Target, the DNA translocase FtsK from Streptococcus: METNPFTLGFGKTPHTFISRTSEIQNVIEDFNSDLPASQSYLITGVRGSGKTVTMTAIANSLKEEGEWIIINLNPNRPLLETLVAKIYDQPDLQPLFIKAKFNLSLFGLGASFEKVAPVSDIEVALEKMLNQVKEIGKKVLVTIDEVTKSENIKIFTSSFQLLIREDLPIFLLMTGLYENIHELQNDSTLTFLYRAPRINLEPLDMVSIKNRYKEIFKIPASKAKRMAELTNGYSFAFQTLGYLCWKNREFLEDETALLPAYDDYLQSYVYQKLWTELSPQDRKVLSILSDEKLTKVKELREQLGFSSSMMSVYRDRLKRKGLIDVSSYGYVSLTLPRLNRYILDYEEL

Starting design, a 90-residue minibinder: SRKEEIISVIMRFKRFIGSEEAKELLKRVAKRVKDVEFDDEEKKEELLRLFAEAEEAFEEYMEAYEAGEDTDEAEEEALKRFRKILKALE

The site on FtsK is mostly helical. Binder helix 1 faces the target's acidic Asp264, Asp345 and Glu348, along with Pro260, Ala261, Gln267 and Leu349. Binder helix 3 meets a patch that includes the target's Leu244, Lys247, Phe251 and Tyr265. All structures and binding effects here are computed, not measured. Each candidate is made from the best design so far, called the template, and compared with it.

Is the Arg12Gln candidate predicted to retain less affinity than the template?

Result: Yes, far less. Arg12, on binder helix 1, forms a salt bridge with the target's Asp264. Glutamine is shorter and neutral, so it cannot keep that charge pairing, which probably contributes to the loss. No reliable binding arrangement emerges.

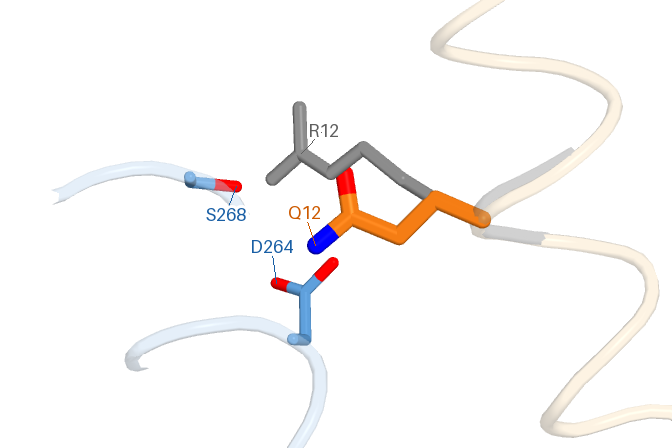
Arg12Gln overlaid on the template's pose near target Asp264 and Ser268, with the old side chain gray, the new one orange and target residues blue. These views use one predicted model apiece and draw its polar contacts as dashes; the text counts only contacts that most of the models share.

Where does Arg12Lys land relative to the template?

Result: Far below it in predicted binding. Lysine keeps the positive charge, yet the candidate cannot be placed with confidence. The target's Asp264 may need arginine's longer reach and its flat, hydrogen-bonding guanidinium group.

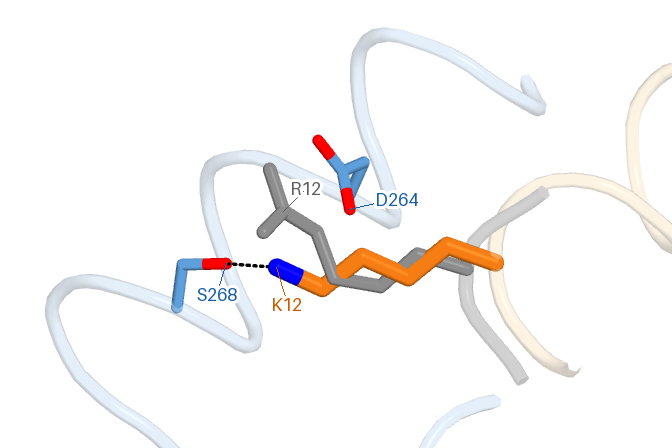
Arg12Lys beside target Asp264 and Ser268.

If we introduce Arg15His, should we expect the binder to improve?

Result: No, expect a decline. Arg15, on binder helix 1, rests against the target's Pro260, forms salt bridges with Asp264 and Asp345, and hydrogen-bonds to Gln267. Histidine's contacts are uncertain, but a short, mostly neutral ring is unlikely to span these partners.

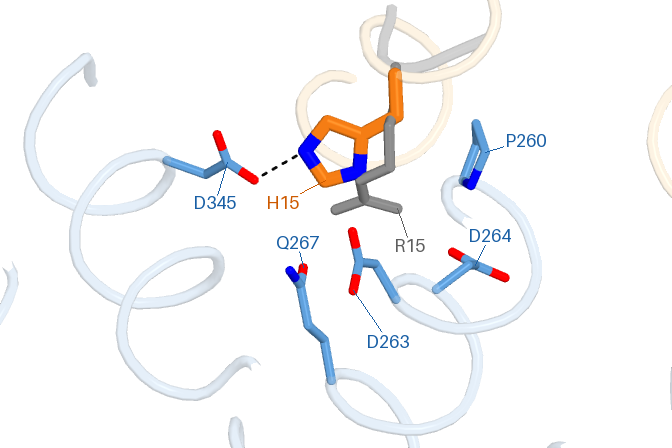
Arg15His among target Pro260, Asp264, Gln267 and Asp345.

Does Glu66Asp leave less predicted affinity than the template has?

Result: Yes, much less. Glu66, on binder helix 3, lies against the target's Leu244 and Tyr265, pairs with Lys247 and hydrogen-bonds to Tyr265. Aspartate keeps the charge but offers less hydrocarbon to this partly nonpolar patch. That may be the cost, though no dependable pose is available to show it.

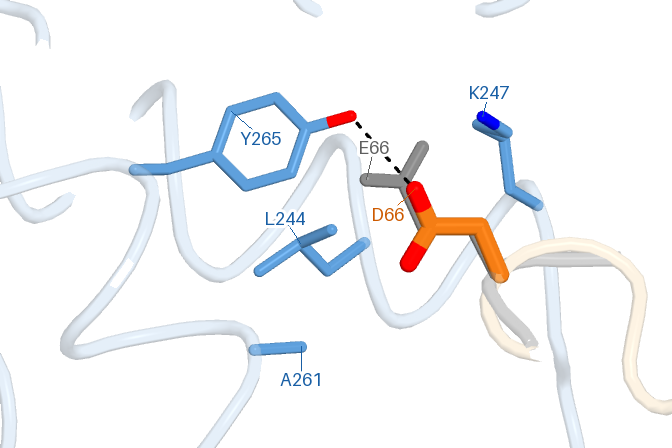
Glu66Asp near target Leu244, Lys247 and Tyr265.

Where does a candidate combining Met11Arg, Arg12Met and Phe16Glu land?

Result: Far below the template in the predictions, with no settled pose. On the template's helix 1, Met11 touches the target's Leu349, and Phe16 covers its Pro260, Ala261 and Asp264. The replacements make both nonpolar positions charged, one of them acidic next to Asp264, and remove the binder's Arg12 salt bridge. Any of these could hurt.

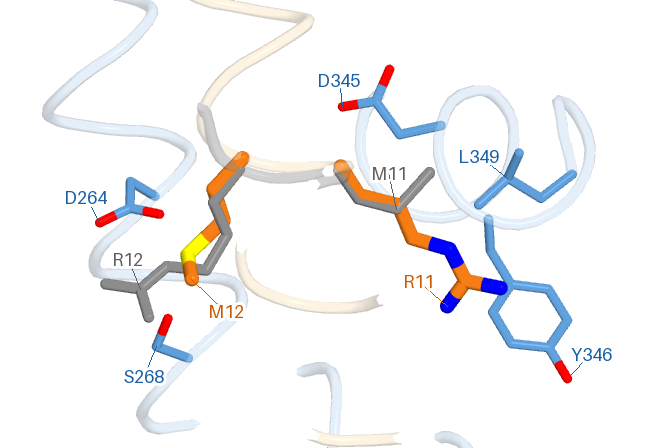
Met11Arg and Arg12Met overlaid on the template's pose, near target Asp264, Asp345 and Leu349.

Should we expect Arg15Glu to improve the binder?

Result: No, expect a steep decline. A negative side chain replaces the positive one that pairs with the target's Asp264 and Asp345. Repulsion is a likely cause, although the new geometry is unresolved.

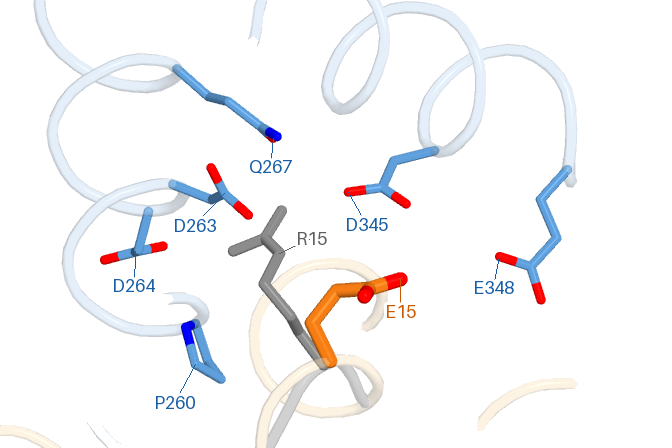
Arg15Glu overlaid on the template's pose, near target Asp263, Asp264 and Asp345.

Is a candidate carrying Arg12Met, Tyr65Arg and Glu66Tyr expected to retain less affinity than the template?

Result: Yes, far less. Tyr65, on binder helix 3, leans on the target's Phe251 and hydrogen-bonds to the backbone of Ala257, while its own backbone bonds to Asn248. The candidate gives up that aromatic side chain, along with the salt bridges from binder positions 12 and 66 to the target's Asp264 and Lys247. No trustworthy pose emerges, and the loss cannot be assigned to any one replacement.

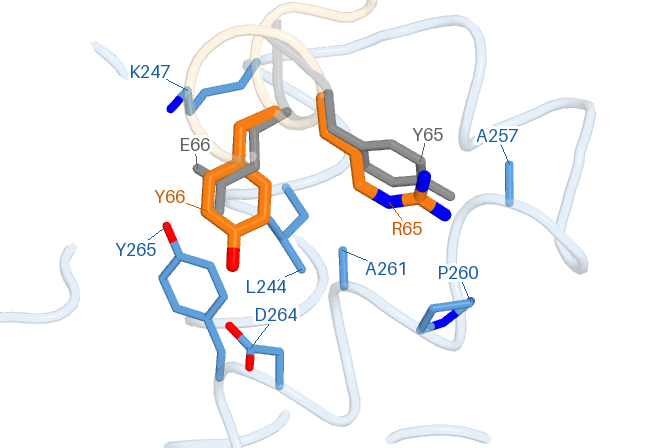
Glu66Tyr and Tyr65Arg overlaid on the template's pose, near target Leu244, Lys247, Ala257 and Tyr265.

Where does Arg15Tyr land relative to the template?

Result: Far below it in computed binding, and its placement is uncertain. Tyrosine offers bulk and a hydroxyl but cannot form salt bridges with the target's aspartates. Size and hydrogen bonding alone seem insufficient here.

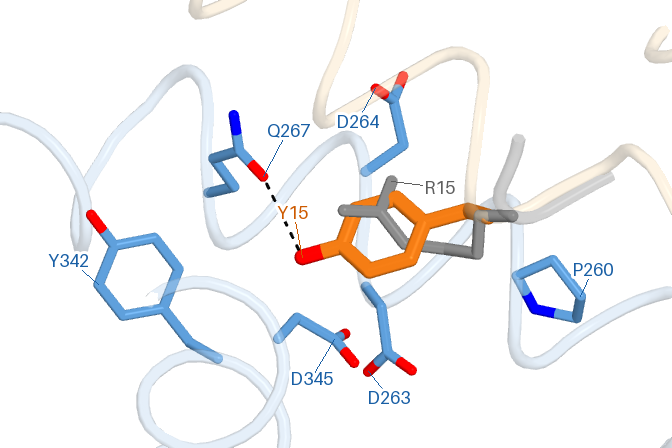
Arg15Tyr among target Pro260, Asp264, Gln267 and Asp345.

If we introduce Phe16Tyr, should we expect the binder to improve?

Result: Yes, improvement is expected, and this candidate becomes the template. The ring on binder helix 1 still covers the target's Ala261 and Asp264, though no longer Pro260, and the residue now hydrogen-bonds to Asp264. A hydroxyl suits a neighbouring carboxylate, which plausibly explains the gain.

Other contacts shift too and may contribute. Binder Ser8 gains hydrogen bonds to the target's Gln267 and Gln272, and binder Ile10 reaches the target's Leu349. Binder Arg15 loses its salt bridge to the target's Asp264, and binder Tyr65 parts from the target's Asn248 and Phe251.

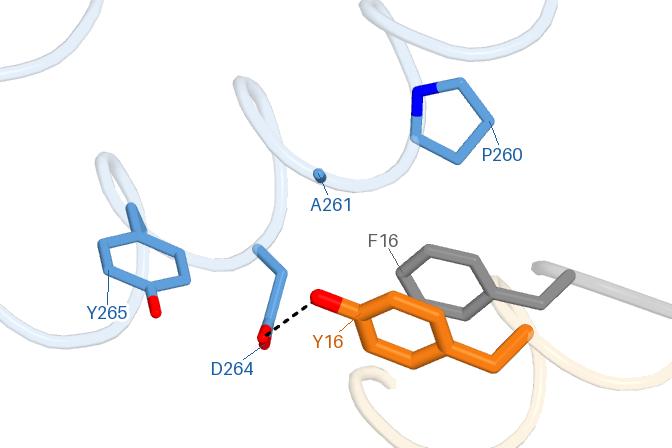
Phe16Tyr beside target Pro260, Ala261, Asp264 and Tyr265.

Does Ser8Gly retain less predicted affinity than the template?

Result: No, it holds more, so Gly8 joins Tyr16 in the template. Ser8, on binder helix 1, hydrogen-bonds through its side chain to the target's Gln267 and Gln272, and through its backbone to Gln267. Glycine keeps only the backbone bond, so the contacts do not explain the gain. Having no side chain may let the helix sit more comfortably against the target.

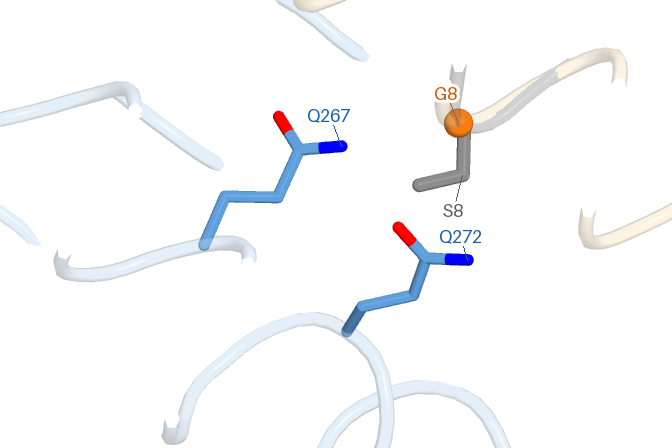
Ser8Gly next to target Gln267 and Gln272.

Where does Met62Leu land relative to the template?

Result: On par in predicted binding, and the template keeps Met62. Both side chains at this position on binder helix 3 only graze the target's Asp264. Elsewhere, gains such as binder Tyr65 meeting the target's Phe251 come with losses such as binder Ile10 leaving the target's Leu349. Exchanging similar nonpolar residues seems to matter little here.

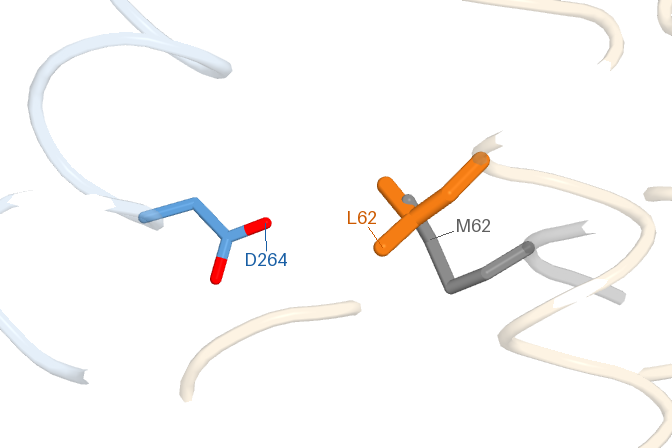
Met62Leu near target Asp264.

Should we expect Glu66Gln to improve the binder?

Result: No, expect no meaningful change, and Glu66 stays. Glutamine loses the salt bridge with the target's Lys247 but keeps the hydrogen bond to Tyr265. Since aspartate keeps the charge and fares far worse, the shape and hydrocarbon of this side chain appear to count for more than its charge.

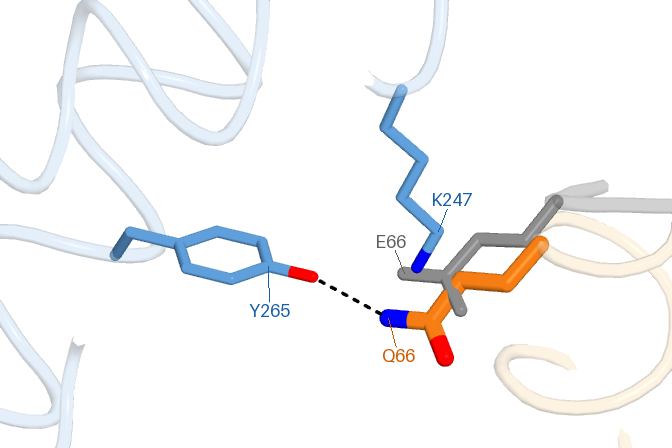
Glu66Gln beside target Lys247 and Tyr265.

Is Arg15Gln predicted to retain less affinity than the template?

Result: Yes, far less. In the current template, Arg15 lies along the target's Pro260, Asp263 and Asp264, hydrogen-bonds to Gln267 and pairs with Asp345. Glutamine can donate hydrogen bonds but lacks the length and charge, and the candidate finds no convincing position. Like the histidine, glutamate and tyrosine results, this suggests that the acidic patch calls for a long, positive side chain.

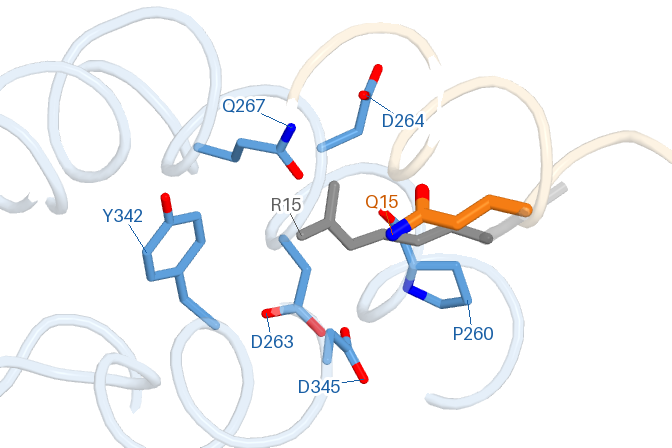
Arg15Gln among target Pro260, Asp263, Asp264, Gln267 and Asp345.

Where does Ala30Glu land relative to the template?

Result: Far below it in modelled binding. Ala30, on binder helix 2, sits against the target's Leu349. With glutamate, the binder adopts a different pose, and residue 30 makes no lasting contact with the target. A larger, charged group probably fits poorly against that nonpolar leucine.

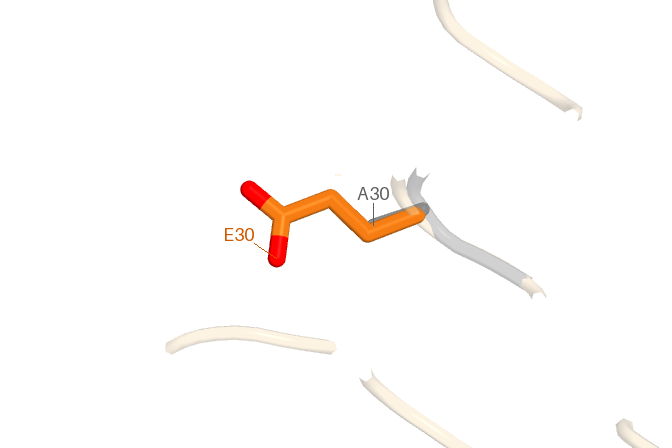
Ala30Glu with the template overlaid on the new pose, where no target residue is near enough to be drawn.

If we introduce Ala30Phe, should we expect the binder to improve?

Result: No, expect a large decline. Phenylalanine keeps contact with the target's Leu349 and also reaches Tyr346. Binder Arg15 regains its salt bridge to the target's Asp264, and binder Lys27 meets Leu349, while binder Lys34 loses its hydrogen bond to that leucine's backbone. These contacts do not readily explain such a drop. With both glutamate and phenylalanine disfavored, position 30 may have room only for a small side chain.

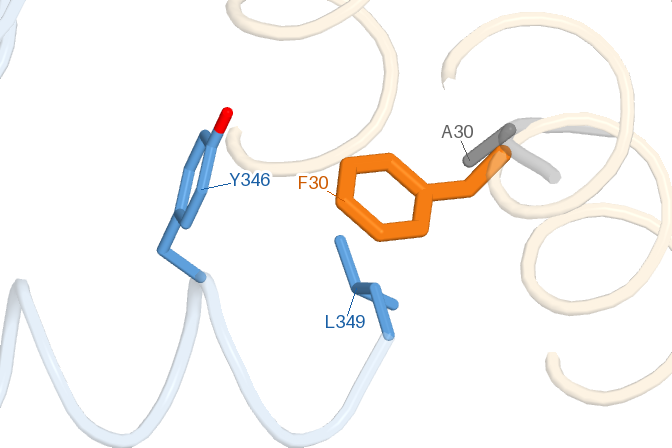
Ala30Phe beside target Tyr346 and Leu349.

Does Glu5Asp retain less computed affinity than the template?

Result: No, it retains about the same, and the template keeps Glu5. Either acid at this position on binder helix 1 merely brushes the target's Gln272, so shortening it probably costs little. Binder Ile7 and Lys34 pick up contacts with the target's Tyr346, with no evident benefit.

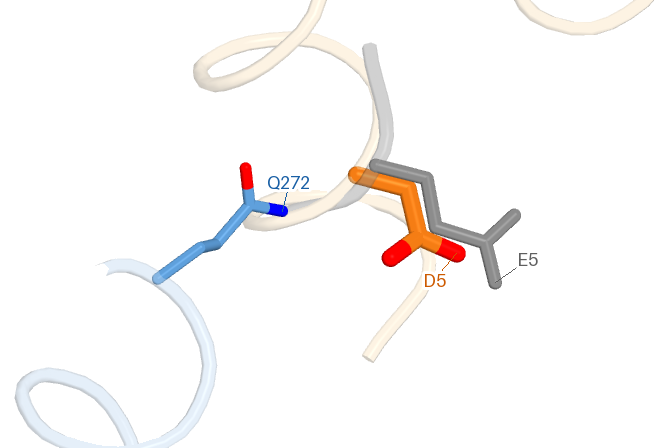
Glu5Asp near target Gln272.

Where does a candidate combining Ile10Val, Met11Ile and Glu66Val land?

Result: Above the template in predicted binding, and all three replacements are kept. On binder helix 1, the smaller Val10 nearly loses touch with the target's Leu349. Ile11 keeps methionine's contacts with the target's Gln267, Asp345, Tyr346 and Leu349, but not Tyr342. On helix 3, Val66 trades glutamate's salt bridge and hydrogen bond for packing against the target's Leu244, Lys247 and Tyr265, and its backbone bonds to Asn248.

Elsewhere, binder Arg15, Tyr16 and Met62 gain packing against the target's Gln267, Pro260 and Tyr265, respectively. Arg15 comes away from the target's Asp264, and binder Arg12 and Lys34 lose hydrogen bonds to the target's Ser268 and Leu349. A better nonpolar fit may underlie the gain, but no replacement can be credited alone.

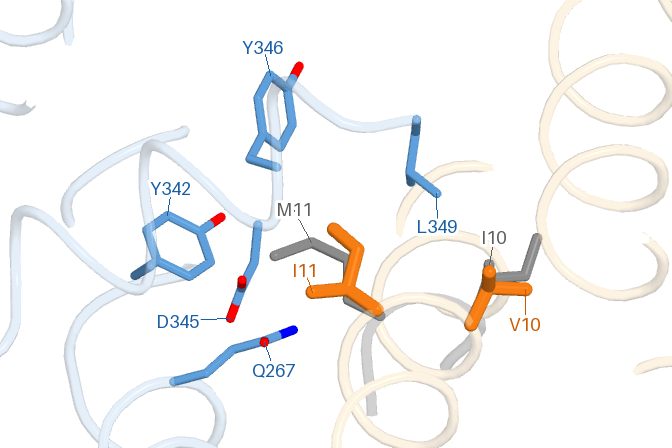
Met11Ile and Ile10Val near target Gln267, Tyr342, Asp345, Tyr346 and Leu349.

The best design overall carries Ser8Gly, Ile10Val, Met11Ile, Phe16Tyr and Glu66Val, and is predicted to bind far better than the starting design.

Final design: SRKEEIIGVVIRFKRYIGSEEAKELLKRVAKRVKDVEFDDEEKKEELLRLFAEAEEAFEEYMEAYVAGEDTDEAEEEALKRFRKILKALE

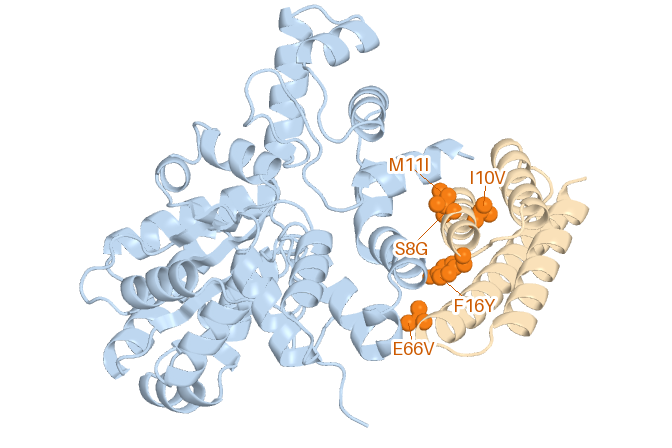
The final complex, with the target pale blue, the binder pale orange and the side chains that differ from the start as orange spheres.

The predictions favor a binder whose helix 1 presents two arginines to FtsK's acidic surface, with Arg12 paired to the target's Asp264 and Arg15 to its Asp345. Every replacement tried at either position is disfavored, even lysine at 12. Tyrosine is preferred to phenylalanine at position 16, where it both packs and hydrogen-bonds to the target's Asp264, and glycine is preferred to serine at position 8. A nonpolar residue at 11 and a small alanine at 30 sit against the target's Leu349. Binder Lys14 pairs with the target's Glu348 and binder Tyr65 rests on its Phe251, though neither is tested alone.

Binder position 66 appears not to need a charge. Glutamine is tolerated, and valine, as part of the best design, fits against the target's Leu244 and Tyr265. Positions 5 and 62 accept the conservative replacements tried. The predictions argue against giving up either arginine, placing an acid at 15, using aspartate at 66, or putting a large side chain at 30.